The target was an HU family DNA-binding protein from Blautia.

Target sequence: MDINEYGKSNIVYTKKFAENRDRTLTQNAFIRRIAKTNGLQIKDADVAVKMVIDELLACLREGLCVKLQGLGTIGTYTRKGRVLEHNAITGGRCESQDKTVVKLVPSQKLNASLRGVEI

Starting minibinder sequence: SSDSSSDESYVKFLRGLAPKLEKAVKSGEMSLKSGLKLAKIFARAAKEAGDKETYERLQKIIKEIEEMMAN

The predicted pose of the binder on its target:
């Protein structure tokens, strides 16, 4: 449980989002990094990244969960709908629908490798 | 090989990548050098997953690329 969210949820939550903007690679920046690291032309790295993403998306749309060695499992599950007794928008009872949600469950090996990493 | 659903999804993922790679190399969208590197990586993954059909497809692509590069 994240104690910061529990004890200082509004302030910590806002700072958490702002901190992530500075340390997030865009897809183009990620592609250029791959090209440099692997001695590939940028156009070839772009093709490679896009084919992997496209195939992963195709698998997910078919309802498959994909286990990627060293990373974890990315897959879909259904989050159950619920009844809201007081909705600020409607002023009354409403029901939310079941949703298909994508989740990455990290491997234990990845989690272990990250235990000493400062963010 | 394994009958588990997670093993099947990885095999299906690899099977979907092979024709995409083949198309990219044959169309010239991807260089032969890069295509060779990726084909070897995907072939190893297919072999480790026990997918002989995809492995053999990728070995054929590797051989074709190597012949083109060896002119």
């Amino acid at each position: 449980m994240d104690i910061n969210e529990y004890g200082k949820s509004n302030i910590v939550y806002t700072k958490k989002f702002a901190e992530n903007r500075d340390r997030t690679l865009t897809q183009n920046a990620f592609i250029r990094r791959i090209a440099k690291t692997n001695g590939l032309q940028i156009k070839d790295a772009d093709v490679a990244v896009k084919m992997v993403i496209d195939e992963l998306l195709a698998c997910l749309r078919e309802g498959l969960c994909v286990k990627l060695q060293g990373l974890g499992t990315i897959g879909t599950y259904t989050r159950k709908g619920r009844v809201l007794e007081h909705n600020a928008i409607t002023g009354g009872r409403c029901e939310s629908q079941d949703k298909t949600v994508v989740k990455l469950v990290p491997s234990q090996k990845l989690n272990a490798s990250l235990r000493g990493v400062e963010i | 090989s394994s009958d588990s659903s997670s093993d099947e999804s990885y095999v299906k993922f690899l099977r979907g990548l092979a024709p995409k790679l083949e198309k990219a190399v044959k169309s010239g969208e991807m260089s032969l050098k890069s295509g060779l590197k990726l084909a070897k990586i995907f072939a190893r993954a297919a072999k480790e997953a026990g997918d002989k059909e995809t492995y053999e497809r990728l070995q054929k692509i590797i051989k074709e690329i190597e012949e083109m590069m060896a002119n």

All complexes described here were modelled, and the binding outcomes drawn from them were predictions rather than measurements.

## Step 1: E29R

The first change, E29R, reversed a charge in a binder loop. The starting design could not be placed reliably on the target, so the contacts of E29 were unknown. The predicted call was that binding stayed about the same, and the change was not kept. R29 only grazed target K43, D44 and V47, perhaps too lightly for its charge to matter.

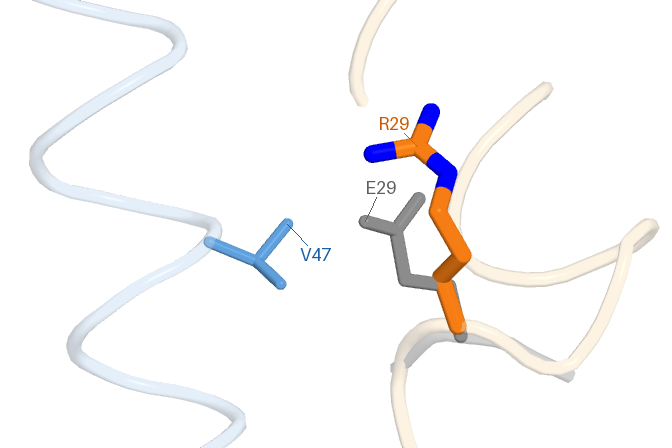
E29R near target V47, with the old side chain in gray, the new one in orange and target residues in blue. Each close-up shows one of several predicted models, with close polar atoms joined by dashes; the description keeps to bonds found in a majority of the models.

## Step 2: S34K

S34, in the binder's second helix and also without assignable contacts, became lysine. The binder bearing S34K was predicted to stick less well than the starting design, which was retained. Its placement remained uncertain, so no contacts could explain the loss.

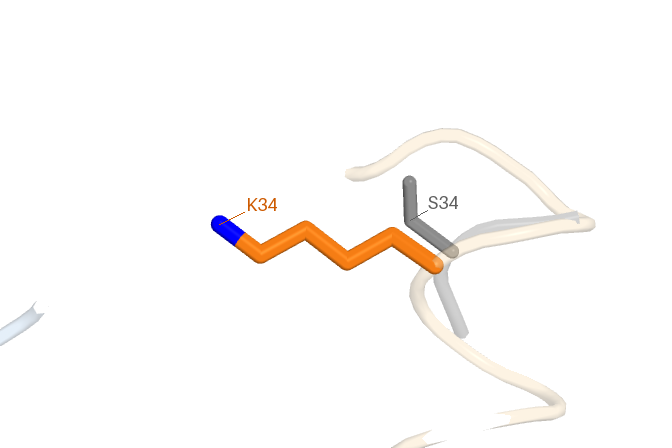
S34K, with the old binder overlaid on the new pose and no target residue close enough to draw.

## Step 3: E29D

Through E29D, the same unplaced loop glutamate was shortened with its charge intact. Predicted affinity held steady, and the starting design remained the best so far. Like arginine, D29 merely brushed target K43, D44 and V47, suggesting a position indifferent to the sign of its charge.

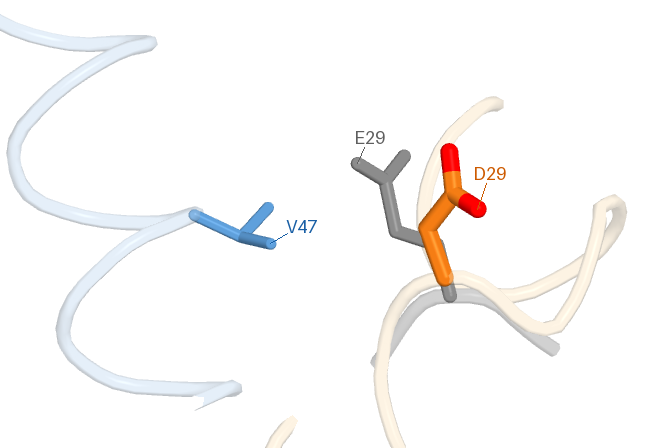
E29D beside target V47.

## Step 4: L17F, K37S and L38K

L17F in the binder's first helix was combined with K37S and L38K in the second, all at positions without established contacts. The mutant was classed as reducing predicted affinity and was set aside. It had no dependable placement either, and the loss could not be traced to any one change.

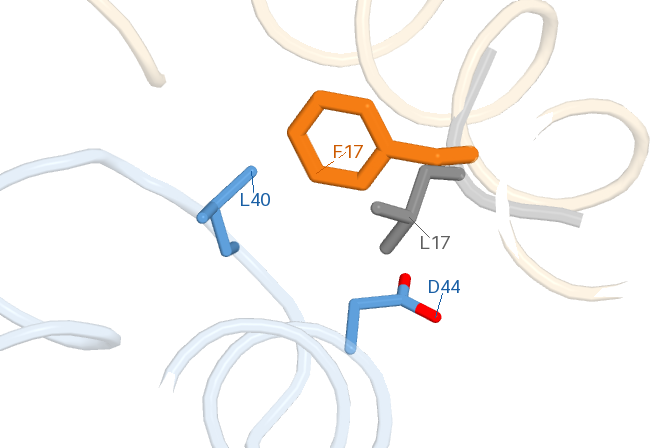
L17F with target L40 and D44, the old binder overlaid on the new pose.

## Step 5: S34G

S34G removed the side chain of binder S34, whose partners were still unknown. The prediction was enhanced binding, and this became the best design so far. G34 lay in light contact with target L40 and D44. Although glycine usually destabilizes a helix, its small size may have let this one settle against the target, consistent with the poor showing of lysine.

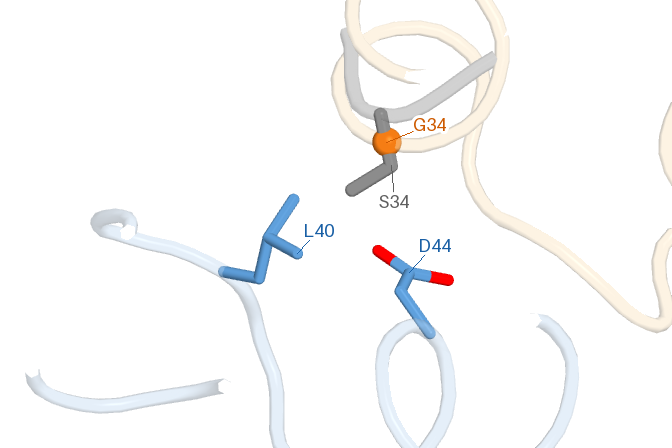
S34G beside target L40 and D44.

## Step 6: K12R

K12, in the binder's first helix, formed a salt bridge with target E62 and rested against L64. The binder bearing K12R was predicted to stick better than the best design so far, and the change was carried forward. R12 kept the same partners, so the contacts alone did not explain the gain. Arginine's broad, flat guanidinium group may have engaged them more effectively.

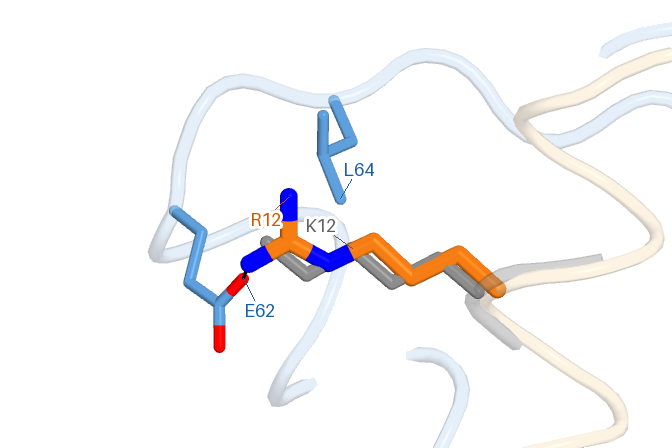
K12R with target E62 and L64.

## Step 7: S9D

The first helix was next modified through S9D, replacing a serine that hydrogen-bonded to the backbone of target C65 and K67. Predicted affinity fell sharply, and serine was retained. D9 lay against target C65 without those bonds, and binder R12 lost its salt bridge to target E62. A negative charge was probably ill suited to this stretch of backbone and may have disturbed the nearby ion pair.

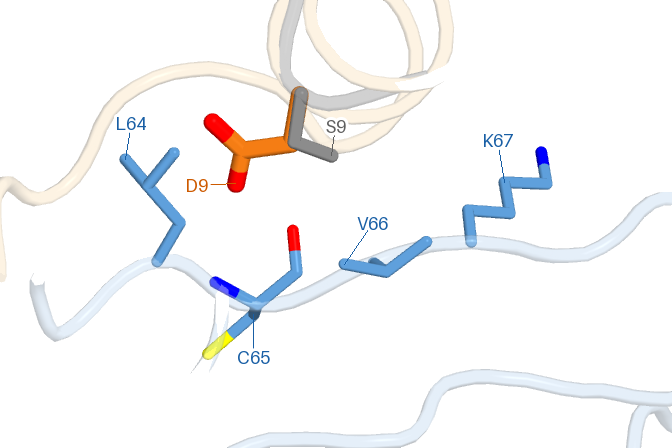
S9D alongside target L64, C65, V66 and K67.

## Step 8: R44Q

R44Q neutralized a residue of the binder's second helix that had no persistent contact with the target. The mutant was computed to be roughly affinity-neutral and was not adopted. Q44 found no regular partner either, as expected for a position outside the interface.

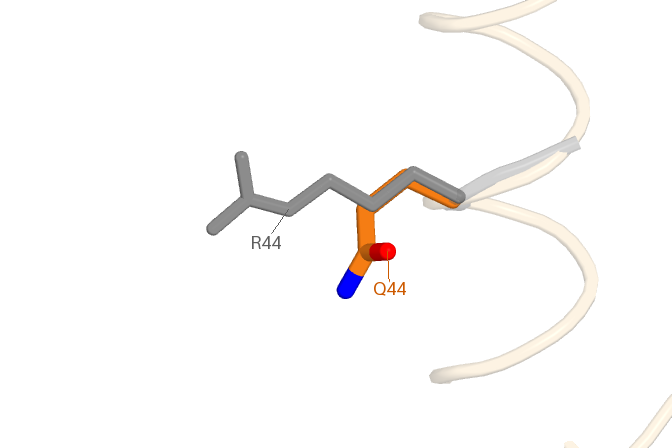
R44Q, with no target residue near enough to draw.

## Step 9: K20V

K20V replaced a first-helix lysine that leaned on target M51 and E55 and formed a salt bridge with the latter. The predicted call was reduced binding, so lysine stayed. V20 reached only M51. The short, uncharged side chain apparently could not replace one that supplied both a hydrocarbon stem and a positive tip.

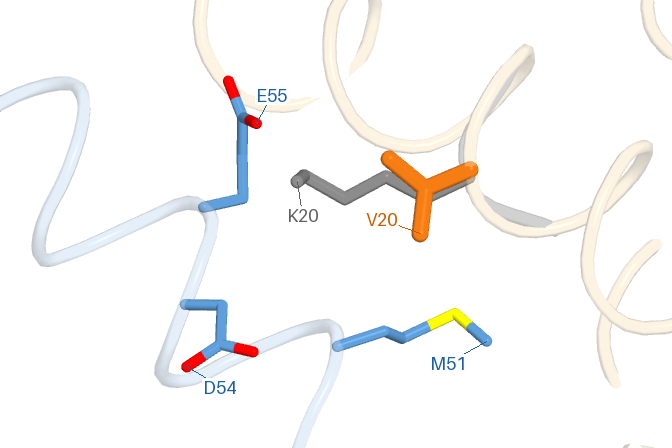
K20V with target M51, D54 and E55.

## Step 10: F13L

Binder F13, in the first helix, nestled among target E55, L56, C59, V66 and L68. With F13L, the binder was expected to hold the target less well than the best design so far, and the change was dropped. L13 kept only the contact with E55, suggesting that leucine was too small to cover this largely hydrophobic patch.

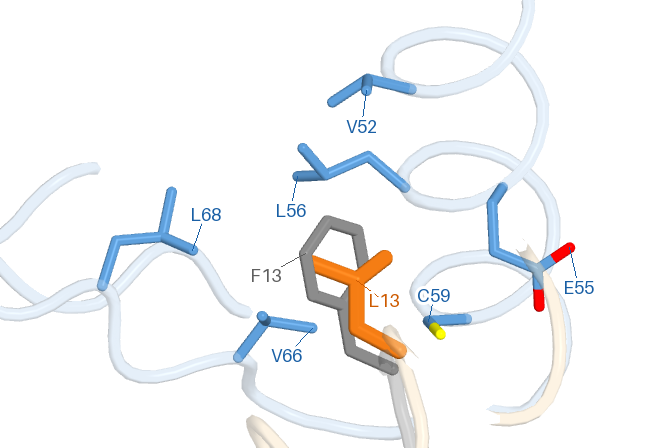
F13L among target V52, E55, L56, C59, V66 and L68.

## Step 11: F13Y, K37M and E48Q

The binder was modified through F13Y, K37M and E48Q together. F13 occupied the patch just described. In the second helix, K37 hydrogen-bonded to the backbone of target N38 and lay against L40, while E48 grazed target Q69. Predicted affinity fell steeply, and none of the changes was kept.

Y13 retained the partners of phenylalanine, M37 kept L40 but lost the hydrogen bond, and Q48 had no lasting contact. Burying a tyrosine hydroxyl among nonpolar groups may have been costly, but its effect could not be separated from the others.

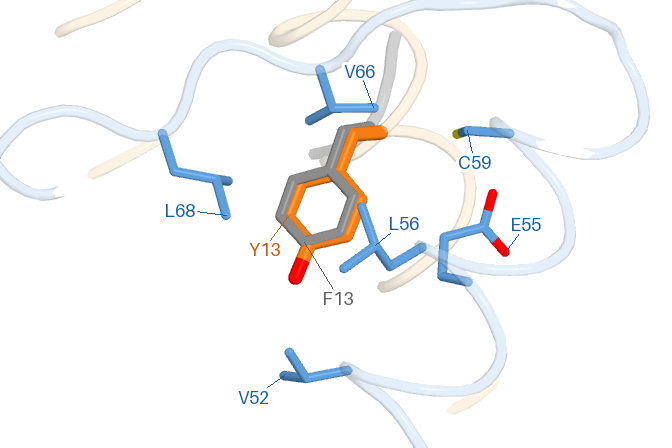
F13Y among target V52, E55, L56, C59, V66 and L68.

## Step 12: G34R

G34R put a long, charged side chain where the binder's glycine had skimmed target L40 and D44. The mutant was predicted to be strongly affinity-reducing and was discarded. The binder could no longer be placed with confidence. Although target D44 offered an opposite charge, the results for lysine, glycine and arginine together implied that there was too little room to use it.

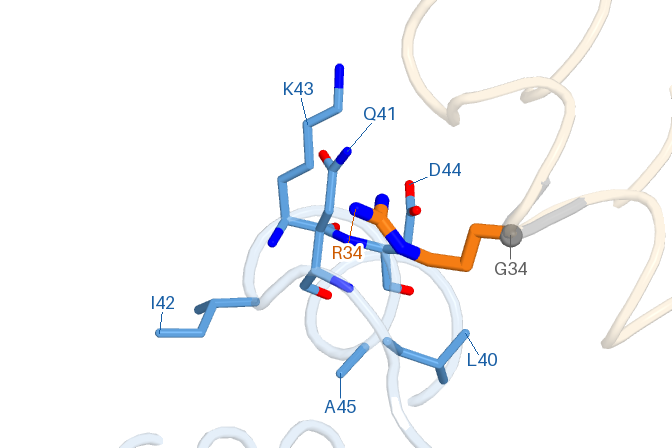
G34R overlaid on the earlier design's pose, with target L40 through A45.

## Step 13: S31H

S31H altered a binder loop serine that hydrogen-bonded to target D44 through both backbone and side chain. The prediction was weaker binding, and serine was kept.

H31 preserved the bonds to D44, added one to target Q41 and pressed against Q41, K43 and D44. The backbones of binder G28 and E29 also bonded to target K43, but binder L38 lost its contact with target M51. The new polar contacts may have been poor compensation for that hydrophobic packing.

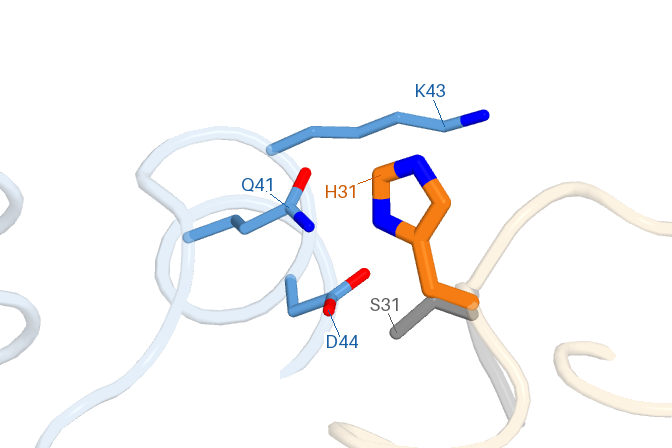
S31H with target Q41, K43 and D44.

## Step 14: F13M

F13M exchanged the ring lying on target E55, L56, C59, V66 and L68 for a flexible chain. The resulting binder was predicted to stick less well than the best design so far, which stood. M13 no longer reached C59 or L68, and binder K37 lost its bond to the backbone of target N38. As with leucine, hydrophobicity seemed insufficient without the breadth of the ring.

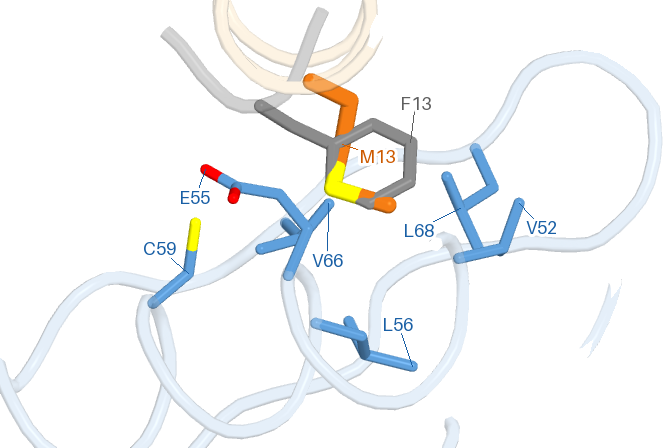
F13M among target V52, E55, L56, C59, V66 and L68.

## Step 15: K37F

Through K37F, an aromatic ring replaced the binder lysine that bonded to the backbone of target N38 and rested on L40. Predicted affinity rose, giving a new best design so far. F37 gave up the hydrogen bond and lay against both N38 and L40. Covering this surface with a ring was plausibly worth more than a polar bond for which water could compete.

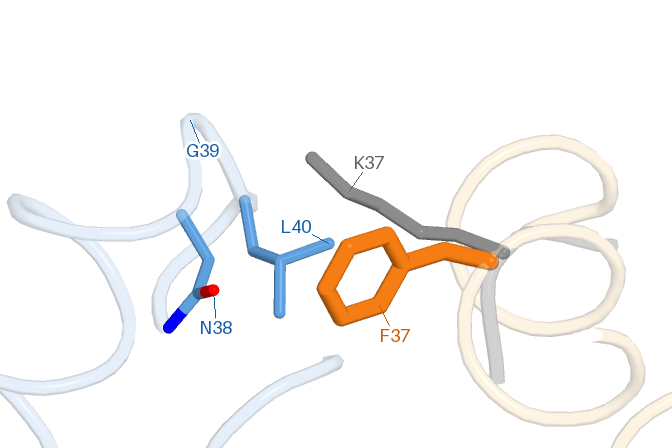
K37F beside target N38, G39 and L40.

## Step 16: S9A, Y10V and P19I

S9A, Y10V and P19I all fell in the binder's first helix. S9 had bonded to the backbone of target C65, Y10 had brushed target K67, L68 and Q69, and P19 had no consistent partner. The mutant was computed to be affinity-enhancing, and all three changes were carried forward.

A9 settled against target L64 and V10 against target K67, while binder K20 lost its packing with target E55 but kept the salt bridge. Compact nonpolar contacts may have helped, as may removing a proline from a helix, but no change was tested alone.

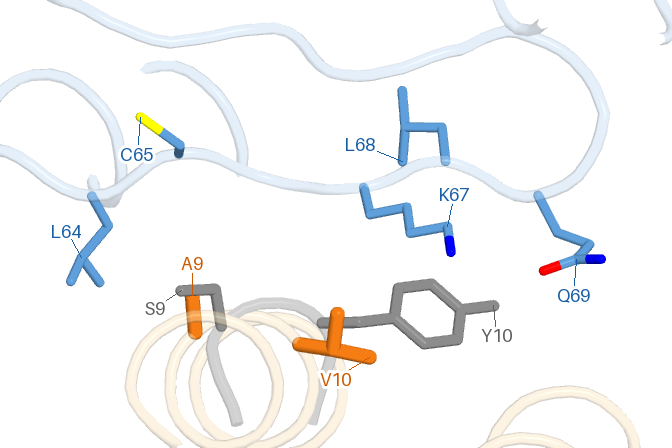
S9A and Y10V with target L64, C65, K67, L68 and Q69.

## Step 17: K63R

K63R was examined in the binder's third helix, where lysine made no sustained contact with the target. The predicted call was essentially unchanged binding, and lysine remained. R63 was equally unengaged, which probably explained why a swap favored at position 12 did nothing here.

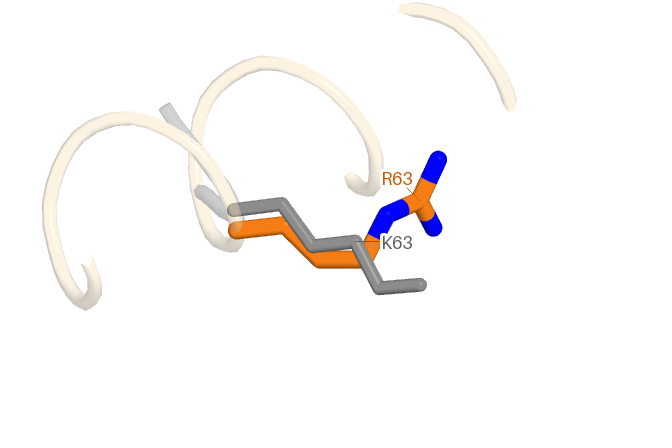
K63R, with no target residue within drawing range.

## Step 18: E48D

E48D shortened a second-helix glutamate that by then had no stable partner on the target. The binder bearing it was predicted to stick about as well as the best design so far and did not replace it. D48 just reached target Q69, apparently too faintly to contribute.

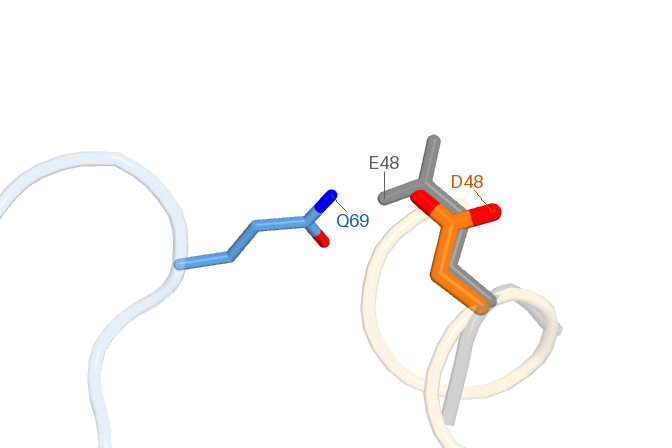
E48D near target Q69.

## Step 19: E29K

The binder loop was modified through E29K, at a glutamate that now rested against target V47. Predicted affinity held steady, and glutamate was retained. K29 skimmed target K43, D44 and V47, while binder K20 regained its packing with target E55. As with arginine and aspartate, charge at this position seemed to matter little.

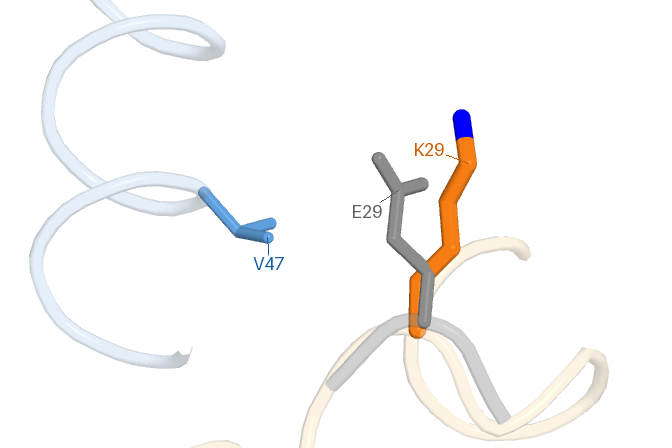
E29K beside target V47.

## The best design and the target's preferences

The best design overall emerged from step 16 and carried S9A, Y10V, K12R, P19I, S34G and K37F. It was predicted to bind far better than the starting design, and its interface was modelled with confidence.

Final sequence: SSDSSSDEAVVRFLRGLAIKLEKAVKSGEMSLKGGLFLAKIFARAAKEAGDKETYERLQKIIKEIEEMMAN

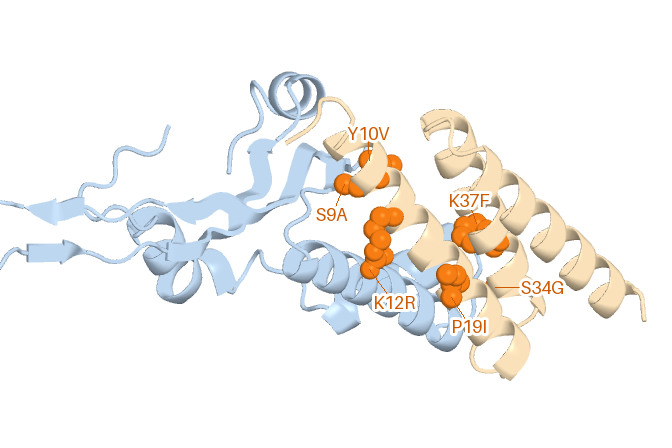
The final complex, with the target in pale blue, the binder in pale orange and side chains that differ from the start as orange spheres.

The predictions favored a hydrophobic center flanked by polar anchors. Binder F13 covered the patch around target L56, C59, V66 and L68, while binder L17, L21, L38 and F42 gathered around target M51, and binder M30 lay on target D44, V47 and A48. Long, positive side chains suited binder positions 12 and 20, with R12 pairing with target E55 and E62, and K20 with E55. Elsewhere on the binder, the predictions preferred serine at 31 to bond with target D44, glycine at 34, and phenylalanine at 37 against target N38 and L40. A9, V10 and I19 were supported only as a group.

The models argued against aspartate at binder position 9, leucine or methionine at 13, valine at 20, histidine at 31, and long, positive side chains at 34. The single changes tried at 29, 44, 48 and 63 made little difference to predicted binding.